Target, a TlpA disulfide reductase family protein from Achromobacter: NPPPPPLVLPDLSGREQKLAAWRGNVVIVSFWATWCDPCRDEIPLMSAMAKRHREEGLRLVAVNVGEALGKITTFLAKWPVAGTVLHDRNSTVSKKWDAVGLPANYLVDRGGSIRHWHLGALDWKAANVTSVVTRMLRA

Starting binder, a nanobody: EVQLVESGGGLVQAGGSLRLSCVASGIIVDLNPMAWYRQPPGNERDWVATIFDDIANYADSVKGRFTVSRDNAKNTLYLQMNSLEPEDTATYYCWDPVDRIWGQGTLVTVSS

The two are predicted to dock like this:
């Protein structure tokens, strides 16, 4: 359970955000891009899950990899994220997290440790995925 | 089993209004991002509007004329269409991207 690499990135308003600010929550950290078909399919699922478990402390942090702000905002008008969207314009953070292909998803526990990660498409409705999330949400 | 059933389509004169309904079963409309699409005759489906977490967004072609909303007690998604133009003629579909389910569609024909 190594500590995650640093995640310090601006949100879409340009305000700096740090992963450490989400301590106490279970965090889905998802690296995505608008050209990534599986990413586009997963965003509504992750957003629905995050909304369903918001009161229990589940948070979604969606990190856009290497795209212009206008592309990001146009996409999000169609498919909003139930969480915070961060802008990794030069792909520096995604490289440090070893997000060598998209989508790349990480489950970070309340103490800030990565407990699970997956490179490639996930079925966020599958019982094996939902059970991991719910176990992490329980104390 | 998720089902989406659209209704409210019909023939209307240009400048008129229609309200489309999408009644959902097997999901809770409030918990999912939900969308309206339309398919003009002989064309592909085009995105019209999305609603999620009480935020609604619209395609440029319908902004100011169309309003998406929902009634959570009835588990129903609505599309209010005002100032209709012949170019709005299409089959309108309700879309649940979480379950990847389309409704059957409801035809809107706008005459000039």
């Amino acid at each position: 359970n190594p500590p995650p690499p640093p995640l310090v990135l601006p949100d879409l308003s340009g305000r700096e955000q740090k992963l450490a600010a989400w301590r106490g929550n279970v965090v889905i950290v998802s690296f995505w891009a608008t050209w990534c078909d599986p990413c586009r399919d997963e965003i509504p699922l992750m957003s629905a899950m995050a909304k369903r478990h918001r009161e229990e402390g589940l948070r979604l942090v969606a990190v856009n990899v290497g795209e212009a702000l206008g592309k990001i905002t146009t996409f999000l008008a169609k498919w909003p994220v139930a969480g915070t969207v961060l802008h990794d314009r030069n792909s520096t953070v995604s490289k440090k997290w070893d997000a060598v292909g998209l989508p790349a998803n990480y489950l970070v526990d309340r103490g800030g440790s990565i407990r699970h990660w997956h490179l490639g498409a996930l079925d966020w409705k599958a019982a094996n995925v939902t059970s991991v999330v719910t176990r992490m949400l329980r104390a | 089993e998720v089902q989406l059933v659209e209704s409210g389509g019909g023939l209307v004169q240009a400048g008129g209004s229609l309200r489309l309904s999408c009644v959902a079963s097997g999901i809770i409309v409030d918990l999912n991002p939900m969308a309206w699409y339309r398919q003009p005759p002989g064309n592909e489906r085009d995105w019209v509007a999305t609603i999620f977490d009480d935020i609604a967004n619209y395609a440029d072609s319908v902004k100011g004329r169309f309003t998406v909303s929902r009634d959570n007690a009835k588990n129903t998604l609505y599309l209010q269409m005002n100032s209709l133009e012949p170019e709005d003629t299409a089959t309108y579909y309700c879309w649940d991207p979480v379950d990847r389910i389309w409704g059957q569609g409801t035809l809107v024909t706008v005459s000039s």

The site on the target combines a helical face (P44, L45, A48) with a segment running from helix into loop (A77 to A82, including W79). Charged R40, D41, K51, R52, R54 and K125 border these largely nonpolar surfaces. Numbering is sequential along each chain and follows no antibody scheme. All structures and binding changes here are computed, with none measured in the lab. Each mutant is built on the template, the best design so far.

Set against the starting template, F52G/N57Q shows far inferior predicted binding. In CDR2, F52 lies against target S47, K51, P80 and A82, and N57 hydrogen-bonds to the A77 backbone. The mutant cannot be placed reliably, plausibly because glycine leaves that patch uncovered, though Q57 may contribute.

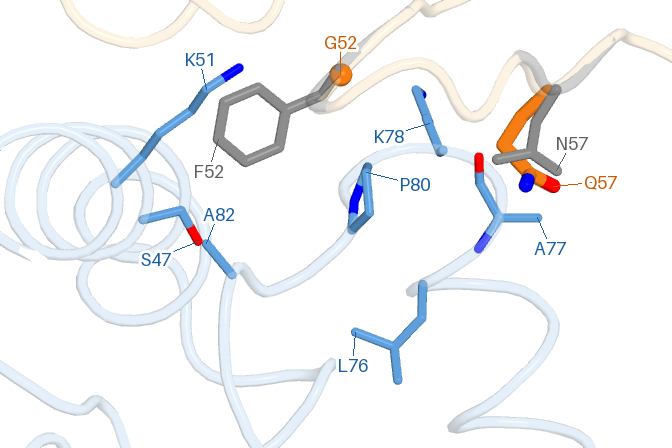
F52G/N57Q on the template's pose near target K51, A77 and P80, with old side chains gray, new ones orange and target residues blue. Here and below, any dashes link polar atoms that lie close in one sampled model; the text counts only contacts that most of the models share.

Mutant P33S is classed as strongly affinity-reducing in the prediction. The CDR1 proline touches target P44 and W79, and with serine no dependable pose emerges. Lost nonpolar contact or a looser loop could be responsible.

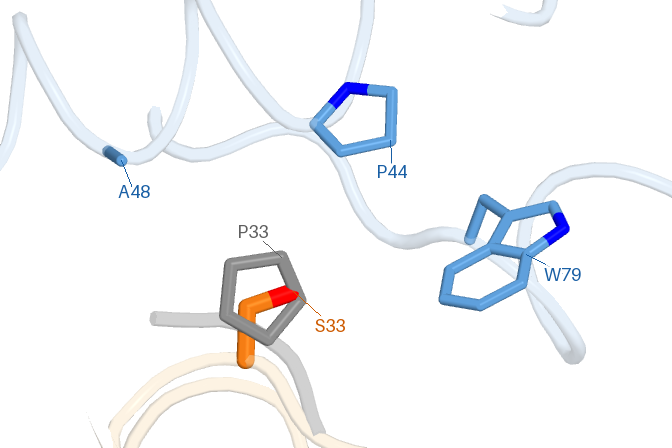
P33S on the template's pose, beside target P44, A48 and W79.

The modelled interaction of F52L/N57Y gains strength over the template. L52 gives up target S47 and K51 and settles along P80, V81 and A82, a nonpolar stretch suited to leucine. Y57 loses the hydrogen bond to target A77 but rests on A77 and P80. Either mutation could supply the gain, and both enter the template.

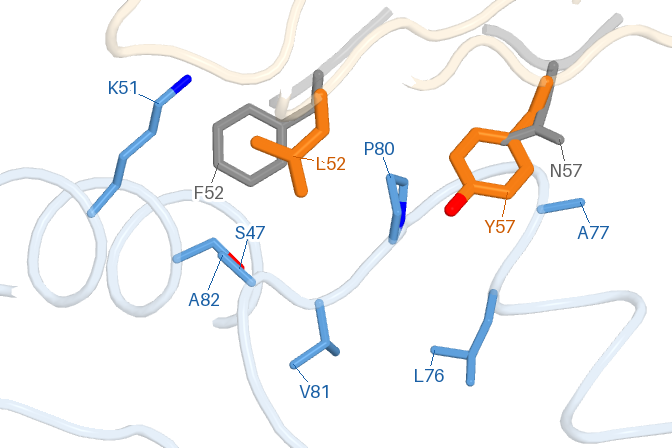
F52L/N57Y with target A77, P80, V81 and A82.

Compared with that template, P97Q has far superior predicted binding and is carried forward. The CDR3 proline by now touches only target P44. Glutamine keeps that contact, reaches W79 and hydrogen-bonds to the K78 backbone, while binder T50 gains contact with K78. Its length and neutral amide appear to anchor CDR3 to this segment.

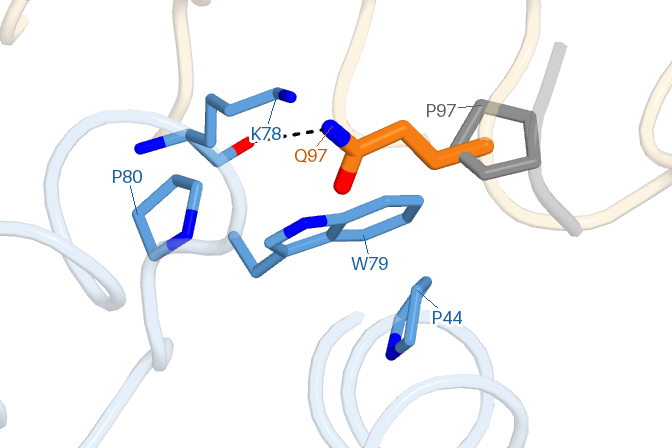
P97Q among target P44, K78, W79 and P80.

For L52K/D53E, the computed classification is strongly affinity-reducing. In the template, L52 covers target P80 to A82 and D53 forms salt bridges with K51 and R54. The mutant has no trustworthy placement. Lysine probably suits neither the nonpolar patch nor its positive surroundings, but E53 is not tested separately.

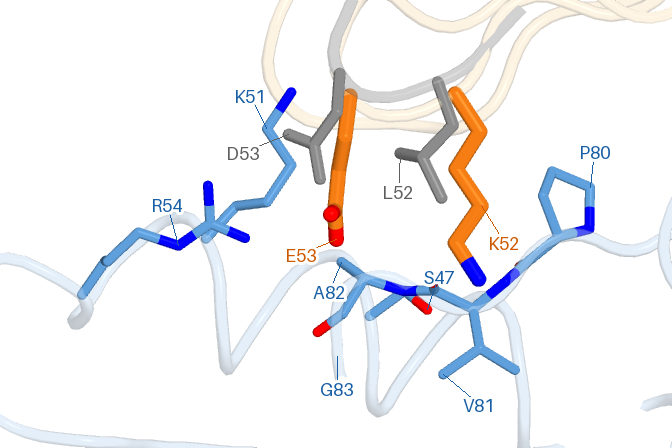
L52K/D53E on the template's pose, near target K51, R54 and P80.

The interaction of D99E is predicted to keep about the template's strength. Either acid at this CDR3 position pairs with target K125, so the extra length seems unimportant. D99 stays.

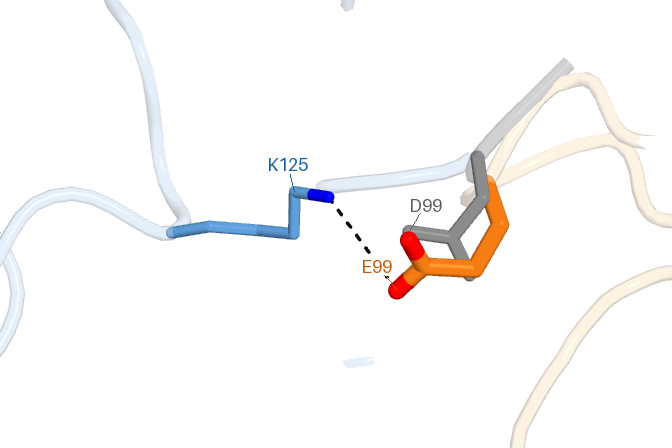
D99E opposite target K125.

Against the template, T50D/L52Y is predicted to bind far more weakly. Binder T50 hydrogen-bonds to the target K78 backbone and touches K78 and P80, next to the patch under L52. The mutant's position is unresolved. Charged aspartate cannot donate a hydrogen bond as threonine can, and tyrosine may fit the patch less well.

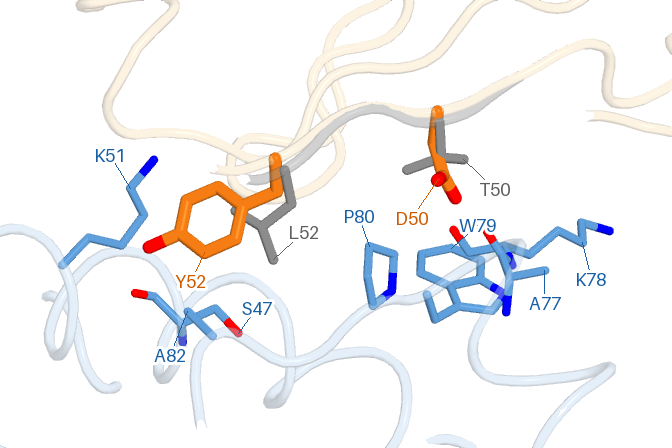
T50D/L52Y on the template's pose, near target K78, P80 and A82.

D30E/R100Y falls in the strongly affinity-reducing class, as modelled. In CDR1, E30 retains the backbone hydrogen bond to target K51 but loses the salt bridge. In CDR3, Y100 replaces the salt bridge to target D41 with a hydrogen bond. Losing charge pairs in both loops likely explains the drop.

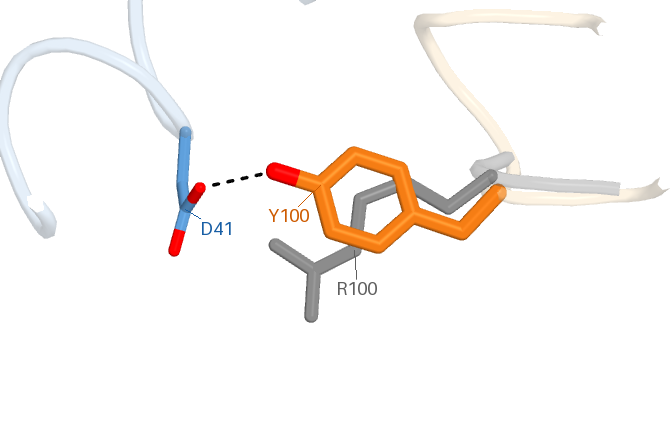
R100Y opposite target D41.

R100K roughly holds the template's computed binding strength. Lysine loses arginine's close packing against target D41 but preserves the salt bridge, suggesting that charge matters more than shape here. R100 stays.

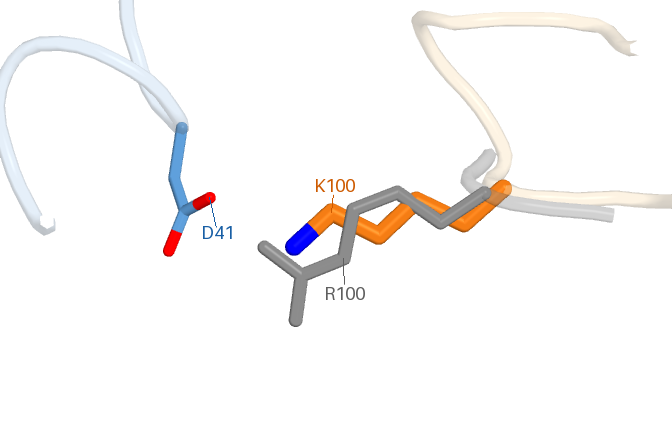
R100K opposite target D41.

Predicted binding of T50D/Q97V is far inferior to the template's. Both side chains that hydrogen-bond to the target K78 backbone are replaced, and valine has no polar group to offer. No reliable complex is obtained to separate the two effects.

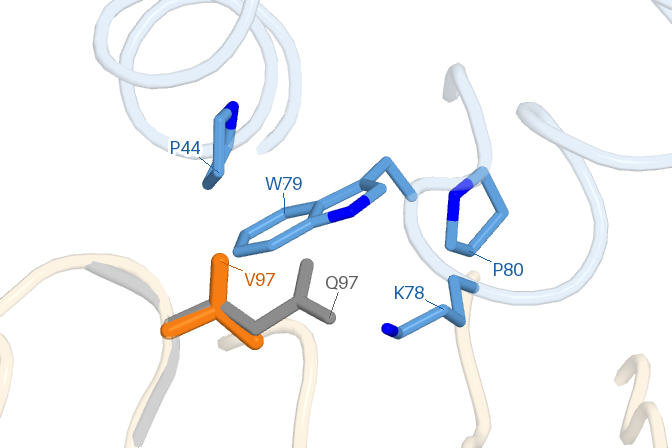
Q97V on the template's pose, near target P44, K78 and W79.

Mutant T50I/Q97Y is classed by the computation as strongly affinity-reducing. Isoleucine lacks the hydroxyl that T50 offers target K78, and tyrosine brings a bulky ring to the space by P44 and W79. Either could disturb the fit, but the mutant's placement is uncertain.

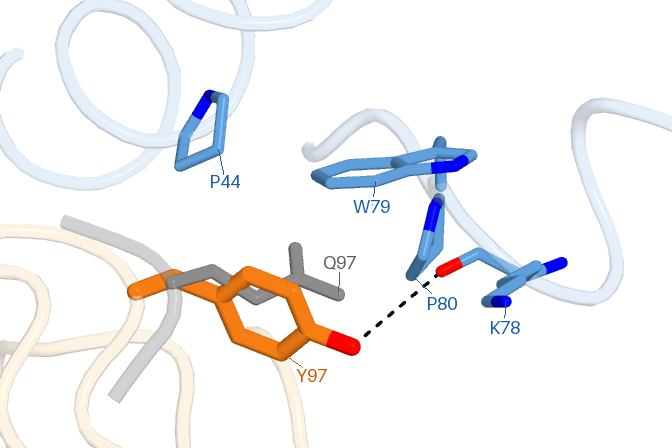
Q97Y with target P44, K78, W79 and P80.

The modelled interaction of P33R/V98G loses much of its strength. In the template, P33 touches target P44, and V98 touches P44, L45 and K125. The mutant sits differently, with R33 near the like-charged target R54 and G98 making no lasting contact. Stripping nonpolar cover from P44 may drive the shift.

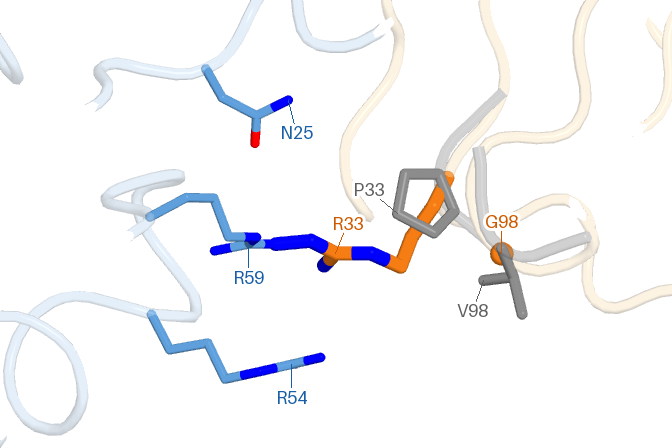
P33R/V98G with the old binder laid onto the new pose, near target N25, R54 and R59.

Set beside the template, L52I/Q97F has far poorer predicted binding. I52 touches the same residues as leucine. F97 still meets target P44 and W79 but cannot hydrogen-bond to K78. Binder T50 also loses its hold on K78, and D53 its packing against K51. The contacts point toward F97, without isolating it.

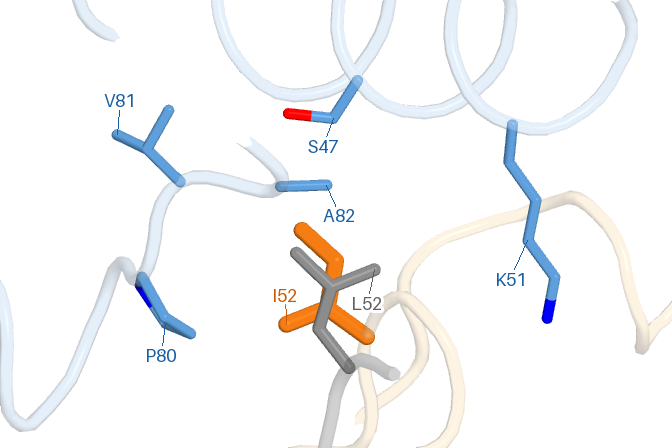
L52I beside target P80, V81 and A82.

For D30L/T50K, the predicted class is strongly affinity-reducing. Leucine cannot keep D30's salt bridge to target K51, and lysine puts a long, positive side chain where T50 fits against target K78. These are likely causes only, since no convincing pose is found.

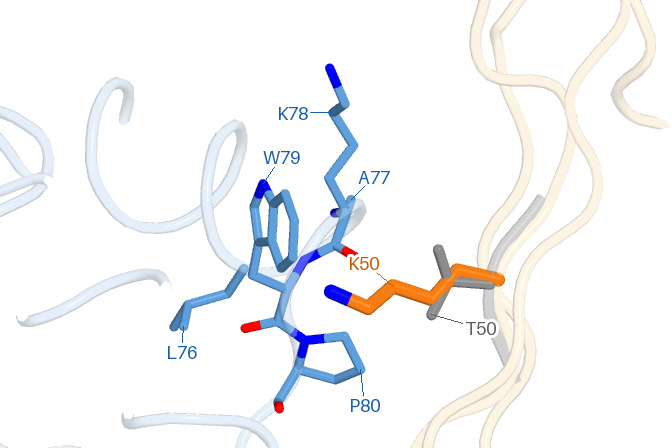
T50K on the template's pose, near target A77, K78 and P80.

The interaction of L31I/Y57N gains predicted strength, and both mutations join the template. In CDR1, I31 keeps leucine's contacts with target K51 and R52 and adds A48. N57, the starting residue again, touches target A77 but leaves P80. Binder R70 also no longer sits near the like-charged K51. Closer fit to the helix and less repulsion may both help, though neither mutation is tested alone.

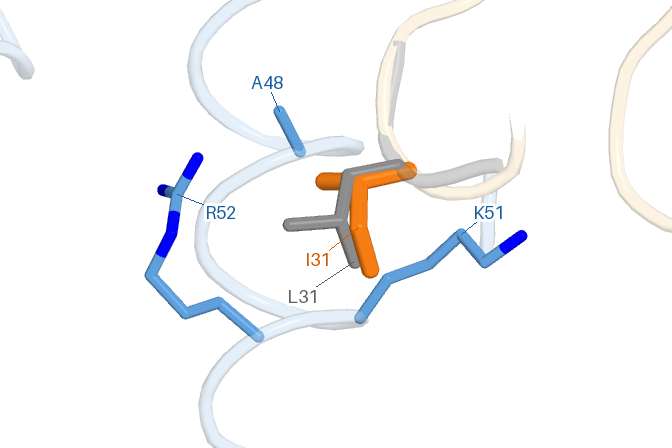
L31I against target A48, K51 and R52.

Against this new template, I31L/Q97D shows far inferior modelled binding. L31 loses target A48, and binder R70 is back near K51. D97 gains a salt bridge to target R40 but gives up W79 and the K78 hydrogen bond, while binder W95 also leaves W79. The new charge pair apparently cannot offset these losses.

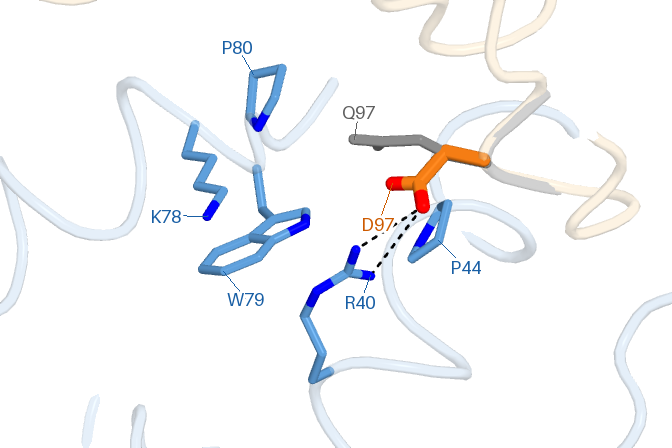
Q97D with target R40, P44, K78 and W79.

Mutant L52D/Q97Y is predicted to be strongly affinity-reducing. D52 leaves target V81 and A82 and pairs with K51, which loses its salt bridges to binder D30 and D53 while gaining a backbone hydrogen bond from I31. Y97 keeps glutamine's contacts, including the hydrogen bond, and adds target P80, but T50 loses its packing against K78. The acids may be competing for one lysine, and the hydrogen bond from position 97 does not rescue the mutant.

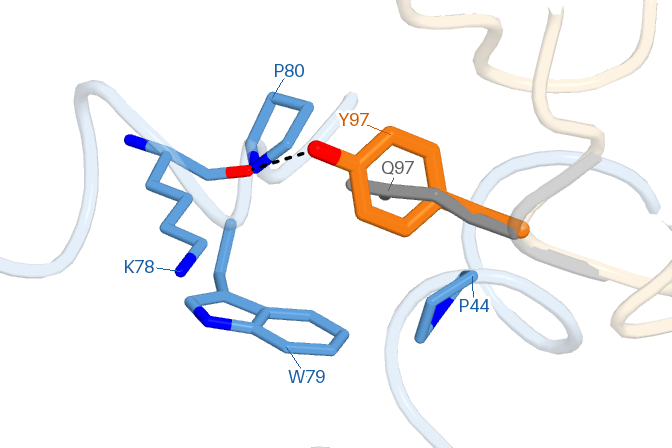
Q97Y among target P44, K78, W79 and P80.

The computed interaction of D30Y/P33T stays about as strong as the template's. Y30 keeps the backbone hydrogen bond to target K51 and trades the salt bridge for packing against that lysine. T33 touches target P80 in place of P44. New contacts may balance the lost ones, and neither mutation is kept.

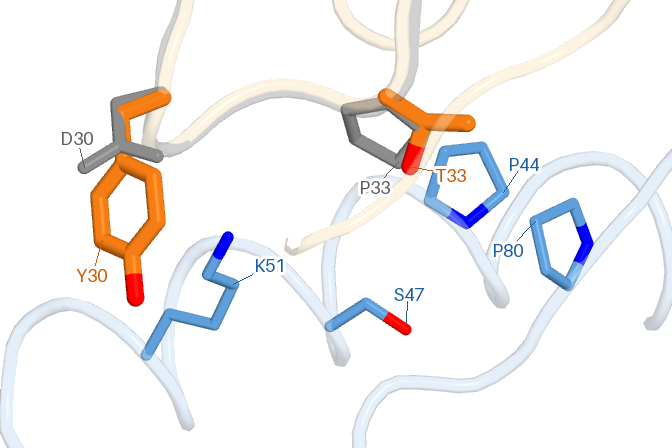
D30Y/P33T with target P44, S47, K51 and P80.

The best design carries L31I, F52L and P97Q, has a confidently modelled interface, and is predicted to bind far better than the start: EVQLVESGGGLVQAGGSLRLSCVASGIIVDINPMAWYRQPPGNERDWVATILDDIANYADSVKGRFTVSRDNAKNTLYLQMNSLEPEDTATYYCWDQVDRIWGQGTLVTVSS

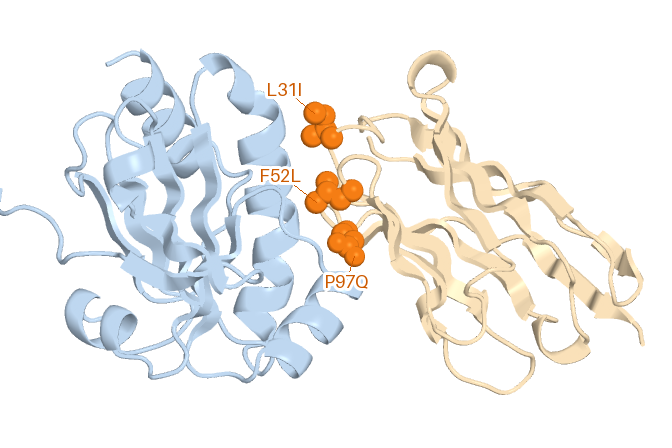
The final complex, target pale blue and binder pale orange, with the L31I, F52L and P97Q side chains as orange spheres.

The predictions favor a binder that holds the target's K78 backbone with neutral hydrogen-bonding side chains, T50 and Q97. Glutamine at 97 is the only gain traced to a single mutation. Around this anchor they favor nonpolar cover: L52 on target P80 to A82, I31 against A48, P33 and V98 over P44, W95 on W79, and framework Y37 and W47 along K78.

At the rim, they favor complementary charges, with binder D30 and D53 facing target K51, either acid at 99 facing K125, and arginine or lysine at 100 facing D41. Positions 30 and 33 have some latitude, since tyrosine and threonine are tolerated there together.

Serine at 33 is disfavored on its own in the starting design. The other warnings come from paired mutations and are less certain: avoid replacing T50, putting glycine or a charge at 52, exchanging Q97 for an aromatic, valine or aspartate, removing the nonpolar cover from target P44, or giving up the salt bridges from 30 and 100 together.